The target is a Geodermatophilaceae protein of the polyketide cyclase / dehydrase and lipid transport family, possibly just one domain of it. Its binding site is a largely hydrophobic helical stretch with basic residues at its edges, and the binder was a 73-residue helical miniprotein. All structures and binding changes here were predicted, not measured.

Target sequence: MRMRCGFTTEASAEQVLRAYTDFTDRRLETWRDTLRPEDFAVVDVGDTWAVVREGSLRMGVVLRYEWDDPGGVRWTLLESTFCQRGAGRLTVTPREEGGARVEIAIEEHGPKGVLGPVVLALKGLLGPHVLARASKRSLDRFAREDRAAS

Starting binder: DELDEFYRFVQDMLDELGDDFPPDFRRAVRRAVDAFRRRGIDEAELDRAYRRYRSPDALRRFKDALLAALRRR

Folding the sequences together gives this model.
């Protein structure tokens, strides 16, 4: 399965990168529409990388995020209940009129178990729209809340 | 239970779709998953529901994956 989406946000490029690379408990607040506390645990974190568990034991992943390149975030699938291999990439570009353009690309391959093929097919069918819509809502809110706090 | 987690995942995705997708499209996906839950997918009914969507191969792949999964249950 390969999917891509793009959207614009009120958040600046810096705010987008900060929102995606914050692996403190603030991540649960920023992404509260899609990330539940019981479905998130930090396994390890460094200066420009993090390893996290997302989802449940029955349907979840372990991801390694890396952000040592400017303007983007990458992740690789270390473990998954529904596929063998995966990777993703986010790039962000400032907009002249303010805010940023965000592009996301995801690949997931080697479906596992009875439901793996269905999960990947559904992500390919609905994922681009769902991901863009949910991410834009969270980032626009983050930008407004960040502005209010400063 | 893996099936319960799968149904929650589907419901979360459908809820996020909002009004940007045609209501008939969302309904067709929901009906396919409900039929899978009941262990009974009428392929002709599903084909009729999907016929008017100018969907790429993604909708066909989703249908095929559901039918294959049903055979394995």
């Amino acid at each position: 399965m390969r999917m891509r989406c793009g959207f614009t946000t009120e958040a600046s490029a810096e705010q987008v990168l900060r929102a995606y690379t914050d692996f403190t408990d603030r991540r649960l607040e920023t992404w509260r529409d899609t990330l539940r506390p019981e479905d998130f645990a930090v396994v390890d974190v460094g200066d420009t990388w993090a390893v996290v568990r997302e989802g449940s034991l029955r349907m979840g992943v372990v991801l390694r995020y890396e952000w040592d390149d400017p303007g983007g975030v990458r992740w690789t699938l270390l473990e998954s209940t529904f596929c063998q291999r995966g990777a993703g990439r986010l790039t962000v570009t400032p907009r002249e009129e303010g805010g940023a353009r965000v592009e996301i690309a995801i690949e997931e391959h080697g479906p596992k178990g009875v439901l793996g093929p269905v999960v990947l097919a559904l992500k390919g069918l609905l994922g681009p729209h769902v991901l863009a819509r949910a991410s834009k809502r969270s980032l626009d809110r983050f930008a407004r809340e960040d502005r209010a706090a400063s | 239970d893996e099936l319960d987690e799968f149904y929650r995942f589907v419901q979360d995705m459908l809820d996020e779709l909002g009004d940007d997708f045609p209501p008939d499209f969302r309904r067709a996906v929901r009906r396919a998953v409900d039929a899978f839950r009941r262990r009974g997918i009428d392929e002709a009914e599903l084909d009729r529901a999907y016929r008017r969507y100018r969907s790429p191969d993604a909708l066909r792949r989703f249908k095929d994956a559901l039918l294959a999964a049903l055979r394995r249950r």

## Mutant 1

The E16Q and D19S swaps were predicted to compromise affinity. Binder Glu16 had formed salt bridges with target Arg133 and Arg137. Gln16 still hydrogen-bonded to Arg137 but lacked the charge, a plausible cost despite new salt bridges elsewhere. Ser19 lost a faint contact with Arg133.

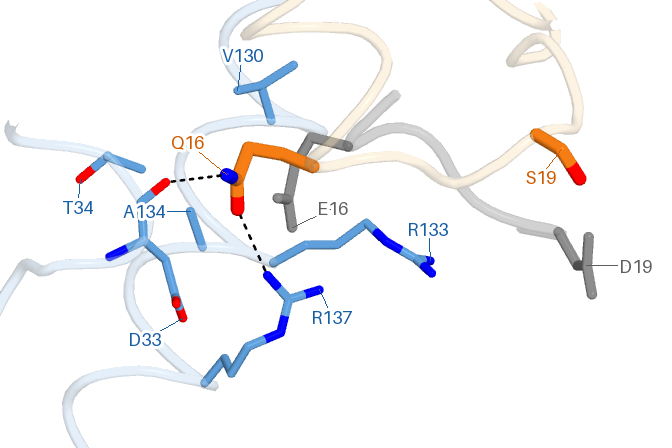
E16Q and D19S near target Arg133 and Arg137, with old side chains gray, new ones orange and target residues blue. The close-ups each come from a single predicted structure, whose polar contacts are dashed; only those that persist from model to model count as bonds in the text.

## Mutant 2

With D1W, G18Q, V29I and R72Y, the binder was modelled as a far looser partner. No reliable complex emerged, so blame could not be assigned. Of the replaced residues, only Arg72 had made substantial contact, against target Val114.

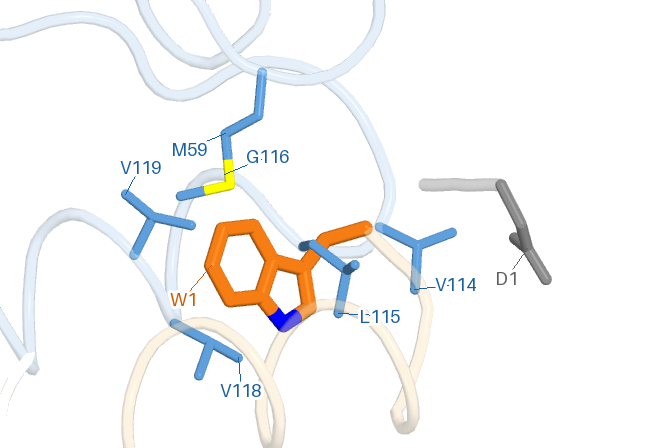
D1W overlaid on the earlier pose, near target Met59 and Leu115.

## Mutant 3

For F9L and D20H, computed binding fell far below the working design's, with no dependable pose. Binder Phe9 had nestled among target Met59, Val119, Leu122 and Lys123, while Asp20 paired with Arg133. Losing either the ring or the charge could have been responsible.

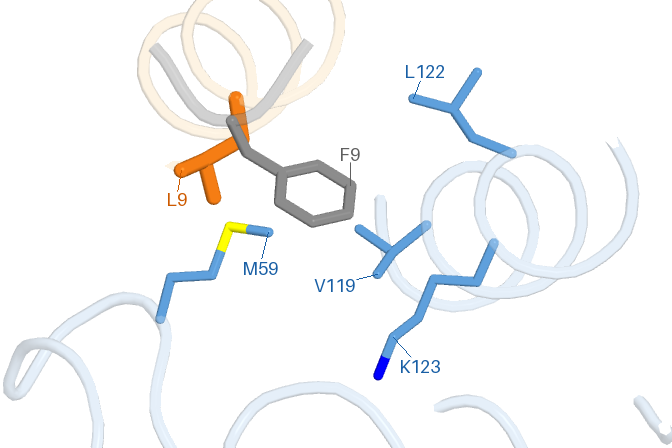
F9L overlaid on the earlier pose, among target Met59, Val119, Leu122 and Lys123.

## Mutant 4

D1M, V10A and F21I were expected to weaken binding greatly, and the binder found no convincing placement. Its Val10 had rested on target Leu122 and its Phe21 on His129, but those contacts did not identify a culprit.

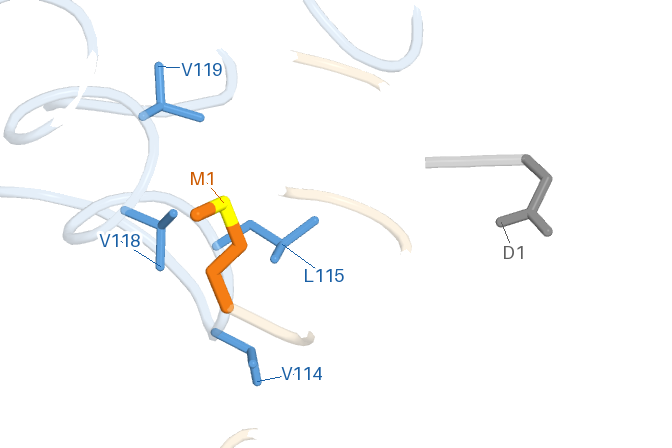
D1M overlaid on the earlier pose, near target Leu115 and Val119.

## Mutant 5

L14F and D19E severely compromised predicted affinity, leaving the pose uncertain. Binder Leu14 had only grazed target Leu126, and Asp19 had only grazed Arg133. Such light contacts did not explain the loss.

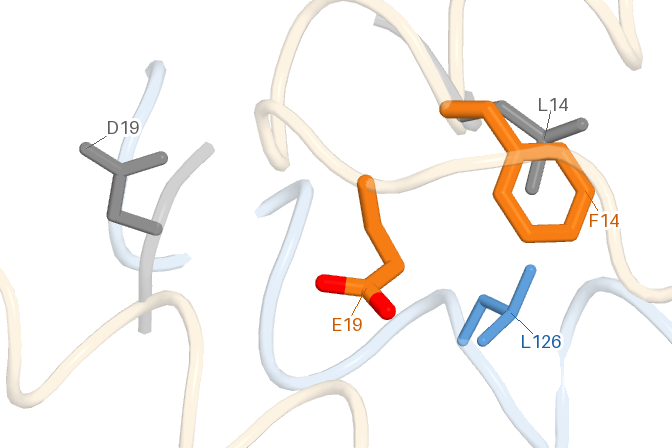
L14F and D19E, shown with target Leu126.

## Mutant 6

F9G, D20E, A58V and F62Y made a much looser predicted partner, without a credible pose. Glycine removed the binder's Phe9 ring and probably destabilized its helix. Tyr62 added a hydroxyl where phenylalanine had met the target's nonpolar Val118, Ala121, Leu122 and Leu125. The other swaps altered contacts with Arg133 and Leu125, so several causes were possible.

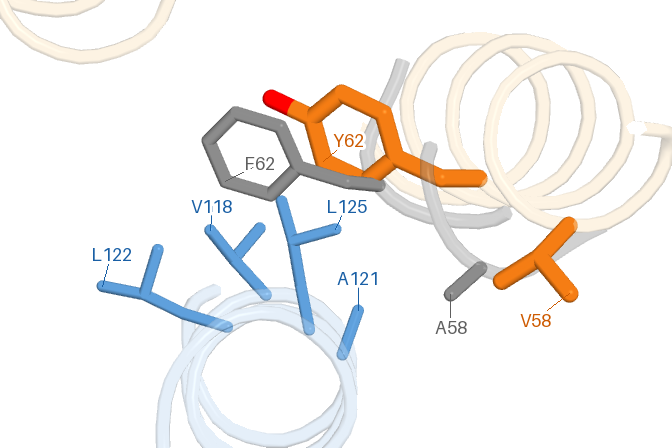
F62Y and A58V overlaid on the earlier pose, beside target Val118, Ala121, Leu122 and Leu125.

## Mutant 7

The E2Y and A69L variant showed a large computed loss against the working design and could not be placed reliably. Binder Glu2 had touched target Leu115, and Ala69 had touched Val114. The bulkier replacements may have crowded that edge.

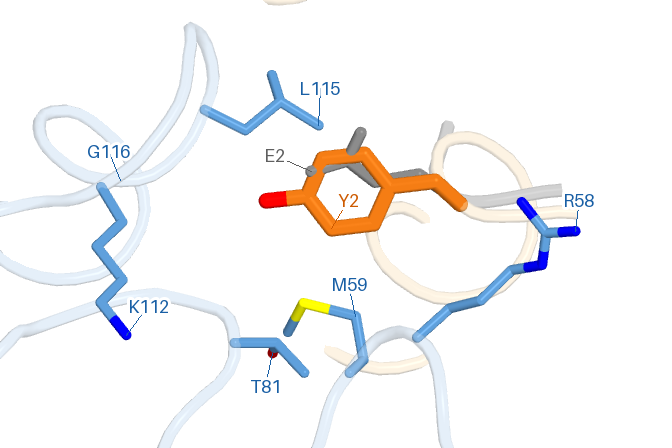
E2Y near target Arg58, Met59 and Leu115.

## Mutant 8

E2F and E16D were expected to weaken binding sharply, and gave no trustworthy complex. Binder Asp16 kept its charge but perhaps lacked the reach for target Arg133 and Arg137. Another ring at position 2, beside target Leu115, was equally suspect.

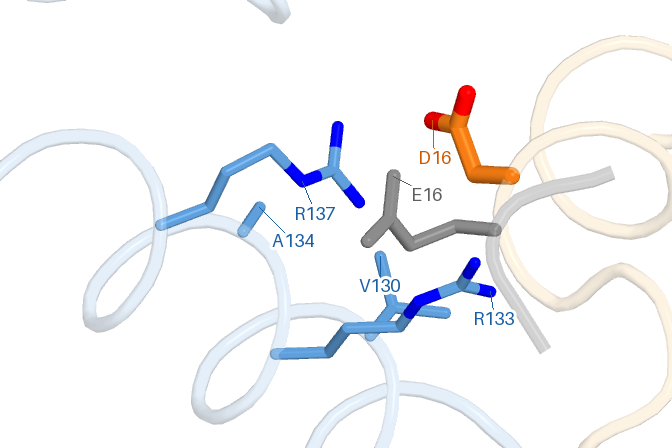
E16D near target Val130, Arg133, Ala134 and Arg137.

## Mutant 9

D1M and P56N boosted predicted affinity, and this became the working design. Binder Asp1 had only brushed target Arg58, whereas Met1 settled against Met59, Phe82, Leu115 and Val119. A flexible nonpolar chain suits such a patch and probably mattered more than Asn56, which just reached target Leu125. D1M had also been in mutant 4, so its companion swaps evidently mattered.

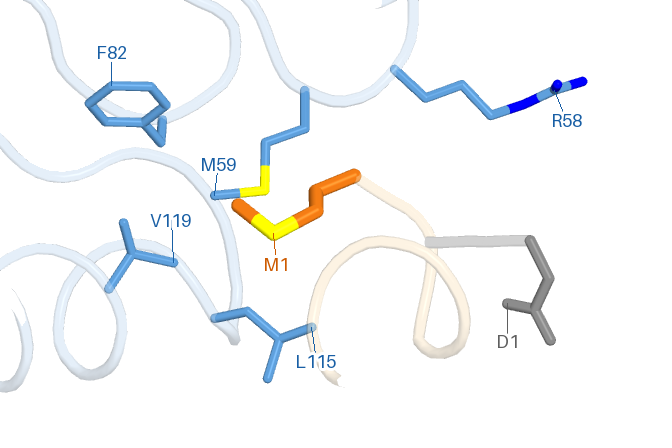
D1M with the old binder overlaid on the new pose, near target Met59, Phe82, Leu115 and Val119.

## Mutant 10

With M1Y, M13I and D20T, the target was predicted to find a far looser partner. No reliable pose remained. The swaps replaced the newly seated Met1, put a branched side chain where Met13 had spanned target Leu122, Leu126 and Val130, and removed the charge facing Arg133.

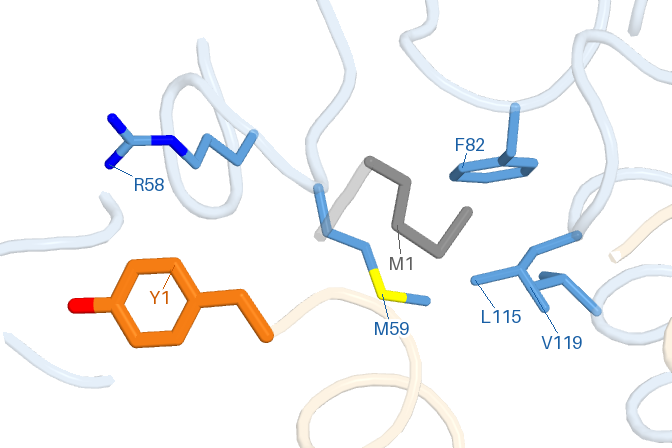
M1Y overlaid on the earlier pose, near target Met59, Phe82 and Leu115.

## Mutant 11

Computed binding for E5D and R37H fell short of the working design's. Binder Asp5 gained a salt bridge with target Arg58 but lost Glu5's hydrogen bonds to Ser56 and the Met59 backbone, possibly a poor trade. Binder position 37 made no lasting target contact either way.

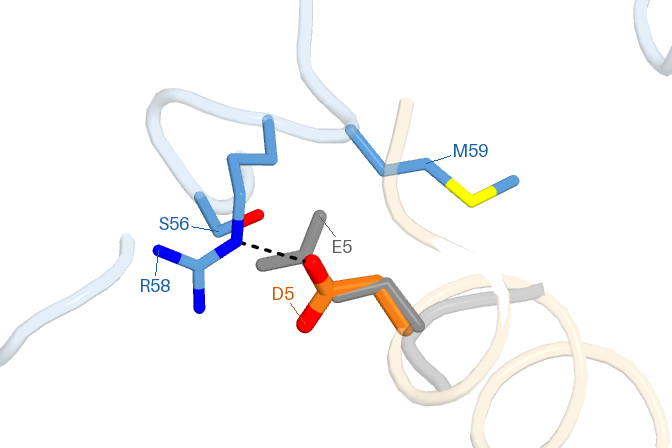
E5D beside target Ser56, Arg58 and Met59.

## Mutant 12

V10A, L17V, R39G and E45D were expected to improve binding greatly, and all were carried forward. Binder Ala10 drew back from target Leu122, and Val17 kept Leu126 but released His129. Meanwhile binder Phe6 gained Leu122, Leu14 gained Leu126, and Arg8 no longer sat near the like-charged target Arg36. The smaller side chains may have let the helix reseat, although swaps at the noncontacting positions 39 and 45 could also have contributed.

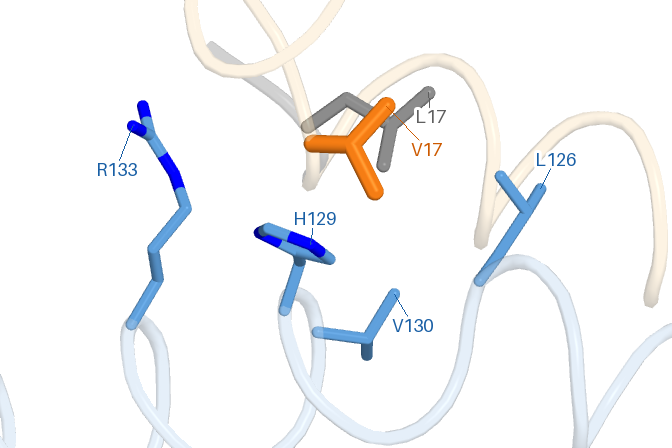
L17V near target Leu126, His129, Val130 and Arg133.

## Mutant 13

E5D, F21I and Y50Q boosted predicted affinity, giving a new working design. Binder Asp5 lay against target Arg58 as Glu5 had, Ile21 kept His129 but lost Leu126, and Gln50 stayed clear of the target. The contacts did not explain the gain. Unlike in mutant 11, position 5 had no hydrogen bonds to lose.

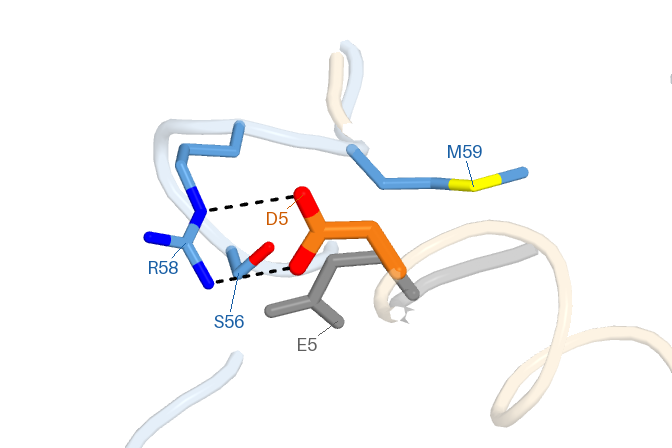
E5D beside target Ser56, Arg58 and Met59.

## Mutant 14

L3F, R8K, A10P and E16M produced a much looser modelled partner with no dependable pose. Proline probably disrupted the binder's first helix, and Met16 could not form the salt bridge with target Arg137. Positions 3 and 8 had made little or no contact.

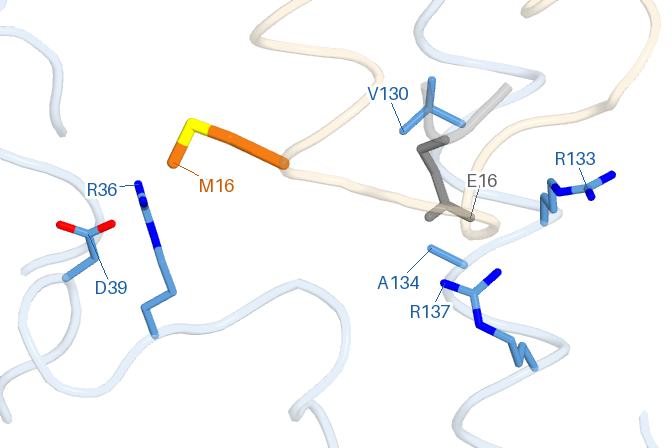
E16M overlaid on the earlier pose, near target Val130, Arg133 and Arg137.

## Mutant 15

D5T, R8H and F9Y reached rough parity in computed binding, so the working design stood. Binder Tyr9 kept phenylalanine's contacts with target Met59, Leu122 and Lys123, suggesting room for a hydroxyl. Thr5 loosened its hold on target Arg58, which paired with binder Glu2 instead, and His8 stayed off the interface.

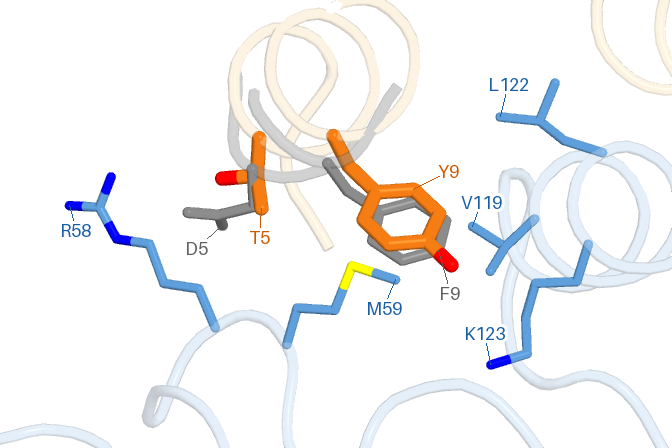
F9Y and D5T near target Arg58, Met59, Leu122 and Lys123.

## Mutant 16

M1W, F9W, E16I and D20S were expected to weaken binding and were not kept. Binder Trp1 only skimmed target Arg58 and Leu115, while Trp9 retained the old ring's contacts and added Val119. Ile16 and Ser20 gave up their salt bridges, though binder Asp19 picked up Arg133. Poorer packing at position 1 and the lost charges were plausible causes.

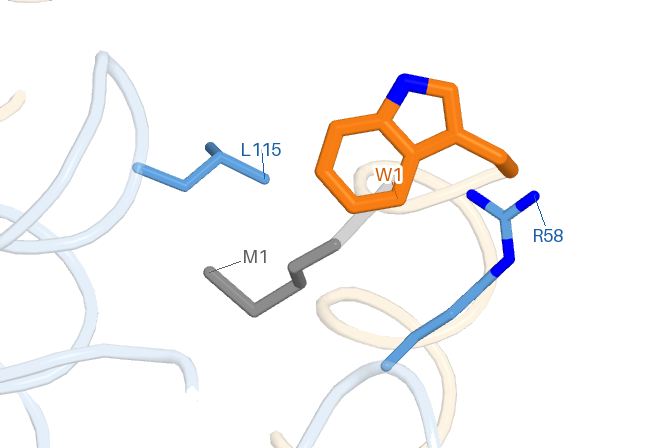
M1W with the old binder overlaid on the new pose, near target Arg58 and Leu115.

## What the predictions favor

The best design was mutant 13, predicted to bind far better than the start. It carried D1M, E5D, V10A, L17V, F21I, R39G, E45D, Y50Q and P56N.

Final binder: MELDDFYRFAQDMLDEVGDDIPPDFRRAVRRAVDAFRRGGIDEADLDRAQRRYRSNDALRRFKDALLAALRRR

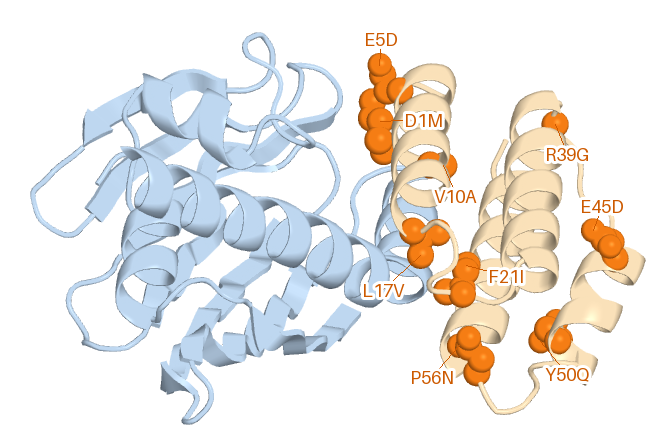
The final complex, with the target pale blue, the binder pale orange and changed side chains as orange spheres.

No swap was tested alone, and all three from mutant 4 ended up in the best design, so these preferences depend on context.

The predictions favor a nonpolar binder face over target Val118, Leu122, Leu125 and Leu126, supplied by Phe6, Met13, Leu14, Phe25 and Phe62. They favor methionine at binder position 1, against target Met59, Leu115 and Val119, and phenylalanine or tyrosine at position 9. Modest aliphatic side chains suited positions 10, 17 and 21. At the basic edge they favor binder Glu16 and Asp20, facing target Arg137 and Arg133; every mutant that changed either fared worse.

The predictions argue against aromatic residues at binder positions 1 and 2, losing the ring at position 9, and proline or glycine within the first helix.